Student: The target is a BrnT family toxin from Rhodobacterales: MRFSWDEAKREAVLAKHGIDFVDILPMFAGRLLVIPSHRDEPRWLAIGMVDGLEYAVVFTRRGDELRLISARRAKRNERRHYHAHEP

The starting nanobody, numbered sequentially, is: QVQLVESGGGLVQAGDSLRLACAASGITFSGAIMGWFRQAPGKEREYIARISRGGDDTYYADSVKGRYTISRDNAKNTAYLQMNSLKPEDTANYYCAALELRRPGGTTTVTIYWGQGTQVTVSS

Computed backbone of the complex, before any changes:
């Protein structure tokens, strides 16, 4: 599994949300809820967990890699939706 | 070819300690962030620890903080997980991971490699 991001965007998200892209990569090794994030662009929203906390990550696919665009804590409705689809 | 081989697992009693090792080959180990995951039967994989390339920045999941210590020896291409005060809830298959970072220009790319896992079983 490969990931990429713009380094300036990583710094901005870290400053705004206190979330480092590197620290949330482990959520992609577990169960994800993936939904379309934008109708006009191939962007997706992944909901997953790291250390008992739910995160929401916007990404696009670039060949065999996932390009991270933004990250934040998951909202209440997103957390409910994520847990309603437990295997 | 990149290989990560975990060792040091086994059957222990509650309260015991174990030290896991992750030997890496086929990677520039000193340039990789190292991490540990675990997966208990019927549960999702849990991210439990991470150590920076130089060894001076660490992260621990709340479930193991204060009991587990991650370390690395870049001369031996090996990462370690010291597990103290083990509980039956720590029973899991433990995996190491290597995060290889590359920065062509203003873009960071991360490739994640996984080990095969080593079993830790903690009896009460």
């Amino acid at each position: 599994m490969r990931f990429s991001w713009d380094e300036a965007k990583r710094e901005a998200v870290l400053a705004k949300h206190g979330i480092d892209f590197v620290d949330i990569l482990p959520m992609f090794a577990g169960r994800l809820l993936v939904i379309p994030s934008h109708r006009d662009e191939p962007r997706w929203l992944a909901i997953g967990m790291v250390d008992g906390l739910e995160y929401a990550v916007v990404f696009t696919r670039r060949g065999d890699e996932l390009r991270l665009i933004s990250a934040r804590r998951a909202k209440r409705n997103e957390r409910r939706h994520y847990h309603a689809h437990e295997p | 070819q990149v290989q990560l081989v975990e060792s040091g697992g086994g059957l222990v009693q509650a309260g015991d300690s174990l030290r896991l090792a992750c030997a890496a080959s086929g990677i520039t180990f000193s340039g990789a962030i190292m991490g540990w995951f675990r997966q208990a039967p019927g549960k999702e994989r849990e991210y439990i620890a991470r150590i920076s390339r130089g060894g001076d920045d660490t992260y621990y999941a709340d479930s193991v903080k204060g009991r587990y210590t991650i370390s690395r020896d870049n001369a031996k291409n090996t990462a370690y997980l010291q597990m103290n005060s083990l509980k039956p809830e720590d029973t899991a298959n433990y995996y190491c991971a290597a995060l290889e970072l590359r920065r062509p220009g203003g873009t960071t790319t991360v490739t994640i490699y996984w080990g095969q896992g080593t079993q830790v079983t903690v009896s009460s």

Tutor: All structures and binding outcomes here come from computational prediction, not measurement.

Student: What does T111F do in the binder's CDR3, where the threonine rests against target R2?

Tutor: Predicted binding is much weaker, and no reliable complex emerges. A bulky ring may fit poorly beside that arginine.

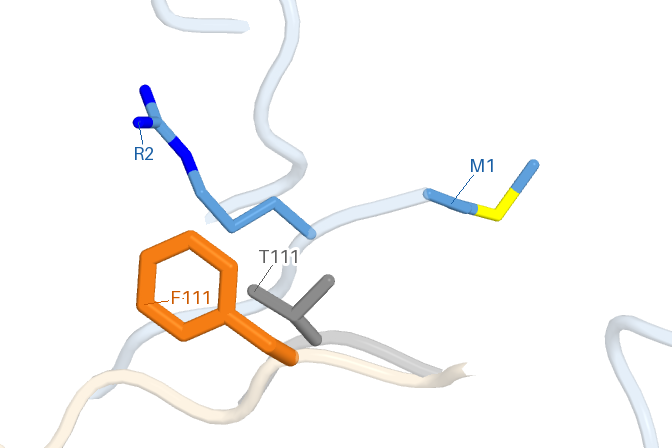
Binder edit T111F beside target M1 and R2, with the old side chain gray, the new one orange and target residues blue. Here and below, any dashes link polar atoms that lie close in one sampled model; the text goes by what most predictions agree on, which may be fewer bonds.

Student: How about R50A with Y59F in CDR2? R50 forms a salt bridge with target D23, and Y59 hydrogen-bonds to target D51.

Tutor: Predicted affinity decreases sharply, leaving no dependable binding geometry. Both edits remove polar partners for acidic residues, so either could be responsible.

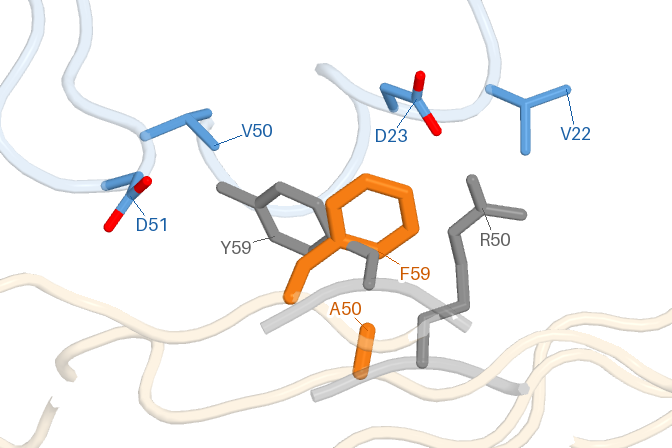
Y59F and R50A with target V22, D23, V50 and D51.

Student: Consider Y59N, R103E, G106K and T108S. Y59 meets target D51, R103 lies against target E7, and the backbones of G106 and T108 bond to target E7 and W5. T108 also presses on W5 and hydrogen-bonds to E7.

Tutor: This variant is expected to be a far weaker binder, with no trustworthy placement. Glutamate might repel E7, and serine offers W5 less surface, but the effects can't be separated.

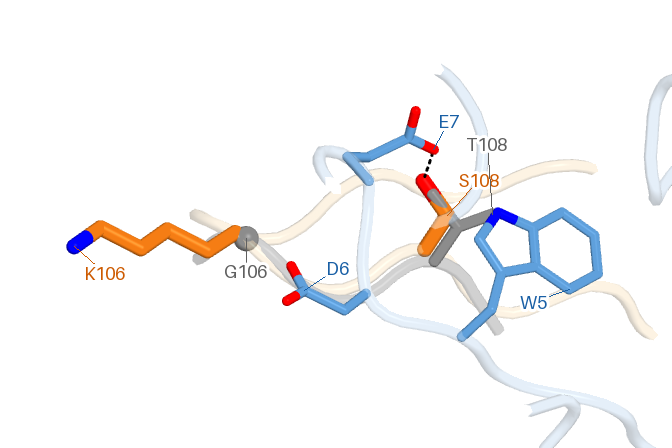
T108S and G106K with target W5, D6 and E7.

Student: What about R103S with T111D, changing the residues against target E7 and R2?

Tutor: Predicted binding is stronger, and this becomes the working design. S103 has no lasting contact, while D111 forms a salt bridge with R2, which binder T109 now touches too. Charge pairing is the likely explanation, though the edits come together.

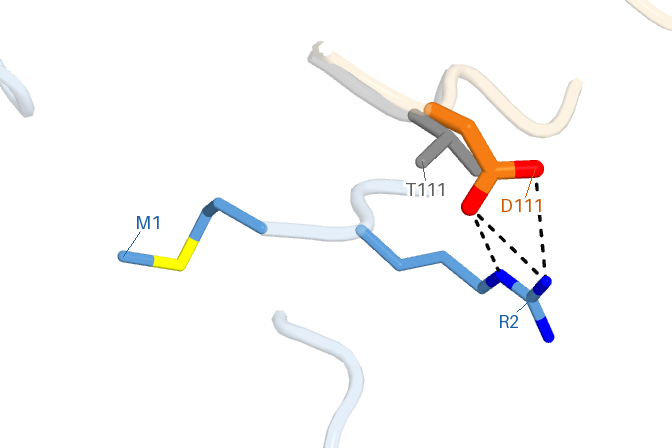
T111D beside target M1 and R2.

Student: Next come G106D and V110Y. G106 bonds to the backbone of target E7. V110 pairs with the backbone of target F3 and nestles against target W5 and L25.

Tutor: Predicted affinity decreases steeply, and the binder's position becomes uncertain. Tyrosine may overfill the valine's space, or aspartate may sit badly near E7.

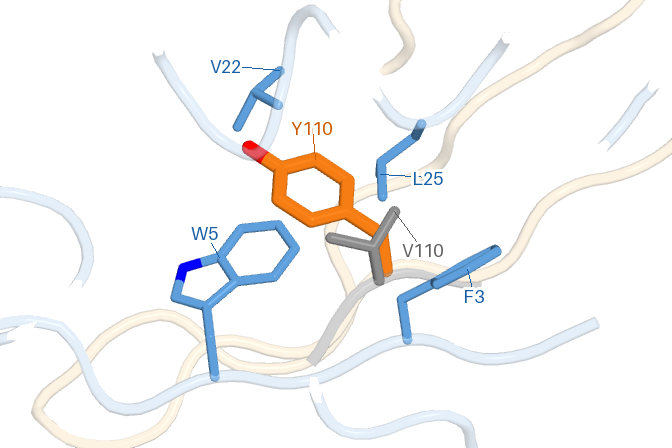
V110Y with target F3, W5, V22 and L25.

Student: And R50K with I112K? R50 starts out paired with target D23, while I112 bonds to the backbone of target M1 and leans on target F3.

Tutor: The prediction is for much weaker binding, without a convincing complex. Position 50 keeps its charge, so I suspect the new charge beside hydrophobic F3, though neither edit is isolated.

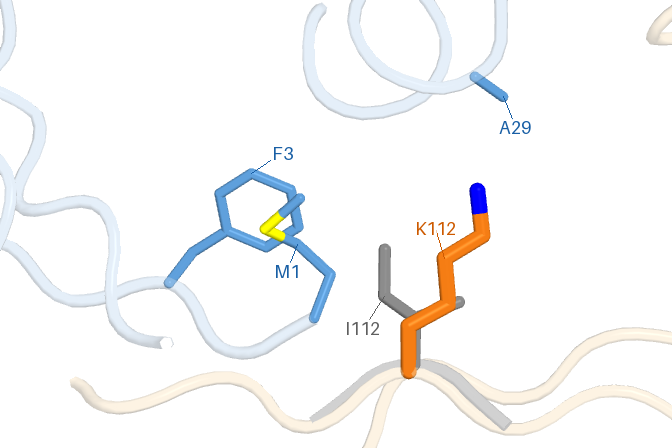
I112K with target M1, F3 and A29.

Student: Suppose we combine Y59R, L101R, T108Y and V110A. On the target, Y59 contacts D51, L101 grazes V22, T108 meets W5 and E7, and V110 meets F3, W5 and L25.

Tutor: We'd expect a far weaker binder, and no arrangement is predicted with confidence. Alanine could leave a gap beside W5 and L25, among several possible causes.

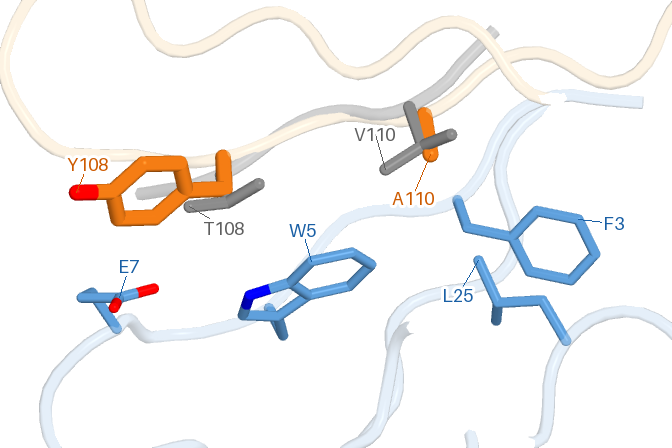
V110A and T108Y with target F3, W5, E7 and L25.

Student: What happens with T109E alone? That threonine lies against target R2.

Tutor: Predicted binding is weaker. Instead of pairing with R2, the glutamate ends up near target E65, where repulsion probably costs it. Being near an arginine doesn't guarantee a salt bridge.

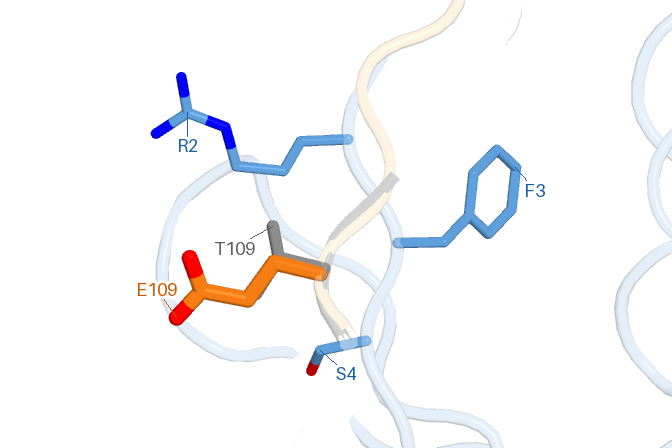
T109E with target R2, F3 and S4.

Student: And I112F, at the isoleucine touching target M1 and F3?

Tutor: Predicted affinity increases greatly, making this the working design. F112 keeps the backbone bond to M1 and spans target F3, P26 and A29, apparently filling that hydrophobic patch better. Binder R45 gains a hydrogen bond to A29's backbone, and binder L99 reaches target L25. Binder Y47 leaves target V50, and binder D62 leaves target D51, losing a hydrogen bond but also a possible repulsion.

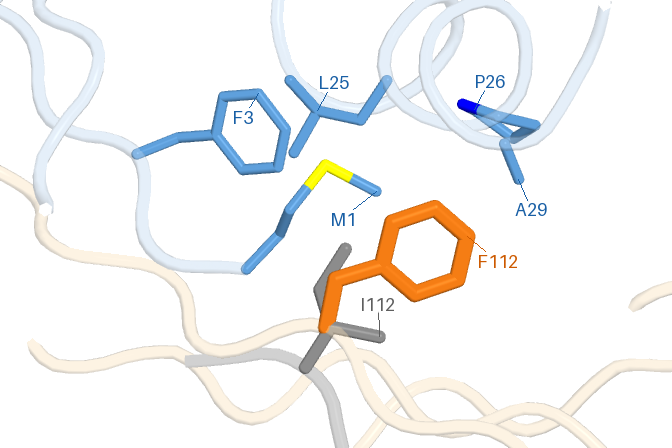
I112F with target M1, F3, L25, P26 and A29.

Student: How do R53K, T109V, V110L and D111T fare? R53, in CDR2, has no regular contact. T109 and D111 engage target R2, and V110 meets target F3, W5 and L25.

Tutor: Predicted binding is much weaker, with no credible complex. Threonine cannot keep the salt bridge, and leucine may fit the valine's space poorly, but the blame can't be assigned.

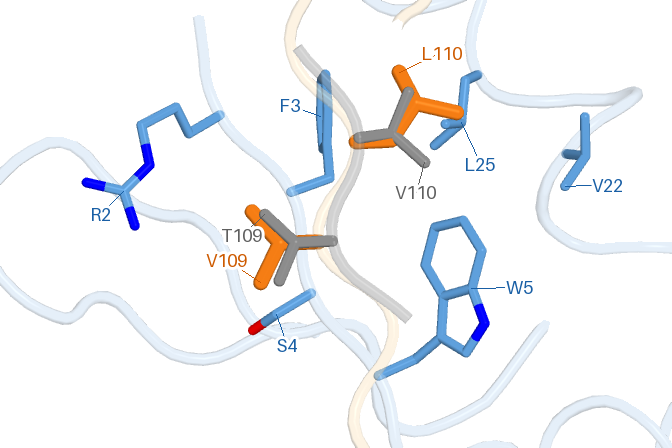
V110L and T109V with target R2, F3, S4, W5, V22 and L25.

Student: What of R102G? This CDR3 arginine sits near target R2, a like charge.

Tutor: Predicted affinity decreases substantially. G102 makes no persistent contact, binder T109 loses R2, and binder W114 loses target A29. Perhaps glycine loosens the loop, outweighing any relief from repulsion.

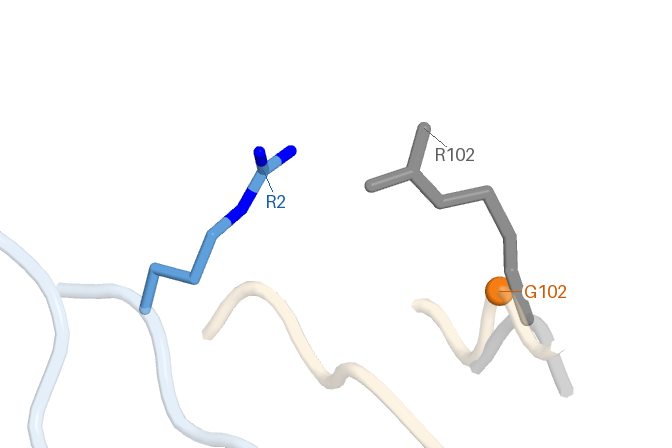
R102G near target R2.

Student: Take Y59K, L101E, G106D and T108Y. The original residues touch target D51, V22, E7, and W5 plus E7, respectively.

Tutor: This is expected to be a much weaker binder. The backbone bonds at 106 and 108 survive, but Y108 lacks threonine's hydrogen bond to E7. K59 only brushes D51, and E101 loses V22. These losses may add up, so backbone pairing alone seems insufficient.

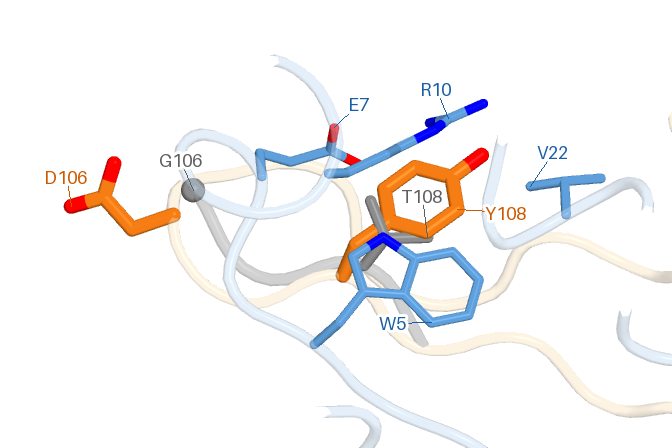
T108Y and G106D with target W5, E7, R10 and V22.

Student: What about G31N in CDR1 with S103R? Neither current residue consistently touches the target.

Tutor: Predicted binding is essentially unchanged, so the working design stays. N31 remains out of contact, R103 skims target E7, and binder W114 loses target A29. Position 103 seems tolerant, which supports D111 as the source of the earlier gain.

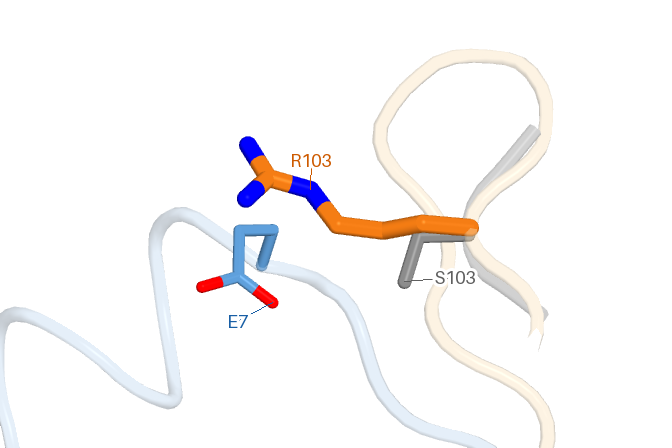
S103R near target E7.

Student: And F112S, replacing the ring that covers target F3, P26 and A29?

Tutor: Predicted binding is far weaker. Serine keeps the backbone bond to target M1 and adds another hydrogen bond there, but leaves the patch uncovered. Binder R45 loses A29, while binder Y47 regains target V50. Hydrophobic coverage appears worth more here than an extra hydrogen bond.

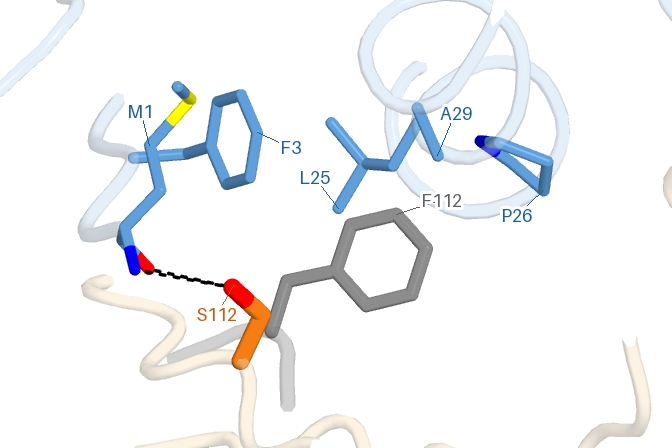
F112S with target M1, F3, L25, P26 and A29.

Student: How about R102K with V110I? R102 is near target R2, and V110 meets target F3, W5 and L25.

Tutor: Predicted affinity decreases markedly. Both replacements keep the same neighbors, and binder E44 even gains a hydrogen bond to target Y82. The contacts don't explain the drop.

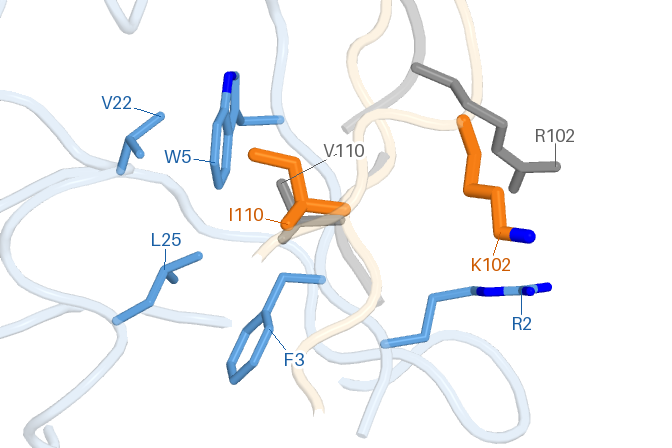
V110I and R102K with target R2, F3, W5, V22 and L25.

Student: What do G31N, G54S, D57S and P104S do? They span all three CDRs, and none of the original residues holds a contact with the target.

Tutor: The variant is expected to be a stronger binder and becomes the working design. The new residues also stay out of contact, and binder W114 loses target A29. Altered loop shape or charge might contribute, but the contacts offer no explanation.

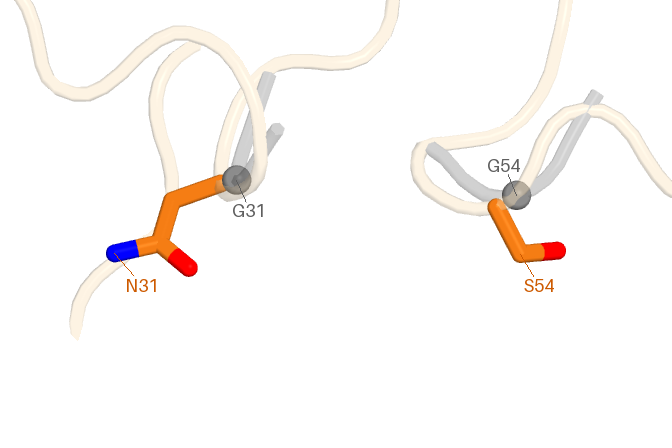
G31N and G54S, with no target residue close enough to draw.

Student: Which design is best overall?

Tutor: That last one, carrying G31N, G54S, D57S, R103S, P104S, T111D and I112F. Its interface is confidently modelled, and predicted binding is far stronger than at the start.

Its sequence is: QVQLVESGGGLVQAGDSLRLACAASGITFSNAIMGWFRQAPGKEREYIARISRSGDSTYYADSVKGRYTISRDNAKNTAYLQMNSLKPEDTANYYCAALELRSSGGTTTVDFYWGQGTQVTVSS

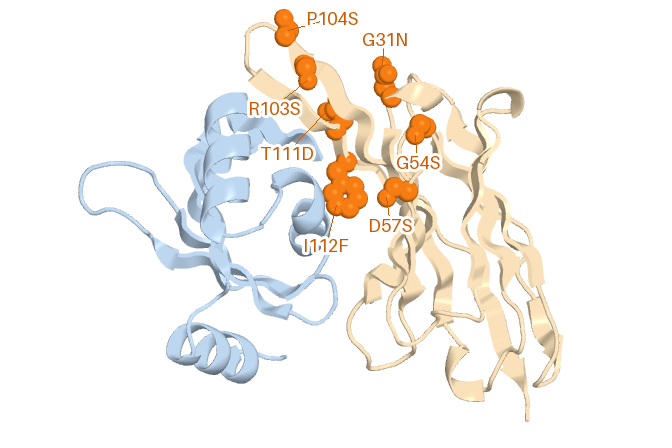
The final complex, with the target pale blue, the binder pale orange and side chains that differ from the start as orange spheres.

Student: So what does this target want from a binder?

Tutor: The predictions favor a CDR3 running along the target's N-terminal strand, with binder positions 106, 108, 110 and 112 bonding to the backbones of target E7, W5, F3 and M1. The clearest preference is a large hydrophobic side chain at 112, with phenylalanine covering target F3, P26 and A29. Aspartate at 111 suits target R2, while 109 does better with threonine than glutamate.

They also favor keeping binder G106, T108 and V110, along with R50 and Y59, which both finally meet target D51, although these are only changed in combinations. Binder L99 and L101 add hydrophobic contact with target L25 and V22, and framework E44, R45 and Y47 engage target R31, A29 and P26.

They argue against a small polar residue at 112, phenylalanine at 111, an acid near target E65, and replacing binder R102 with glycine, despite its like-charged neighbor.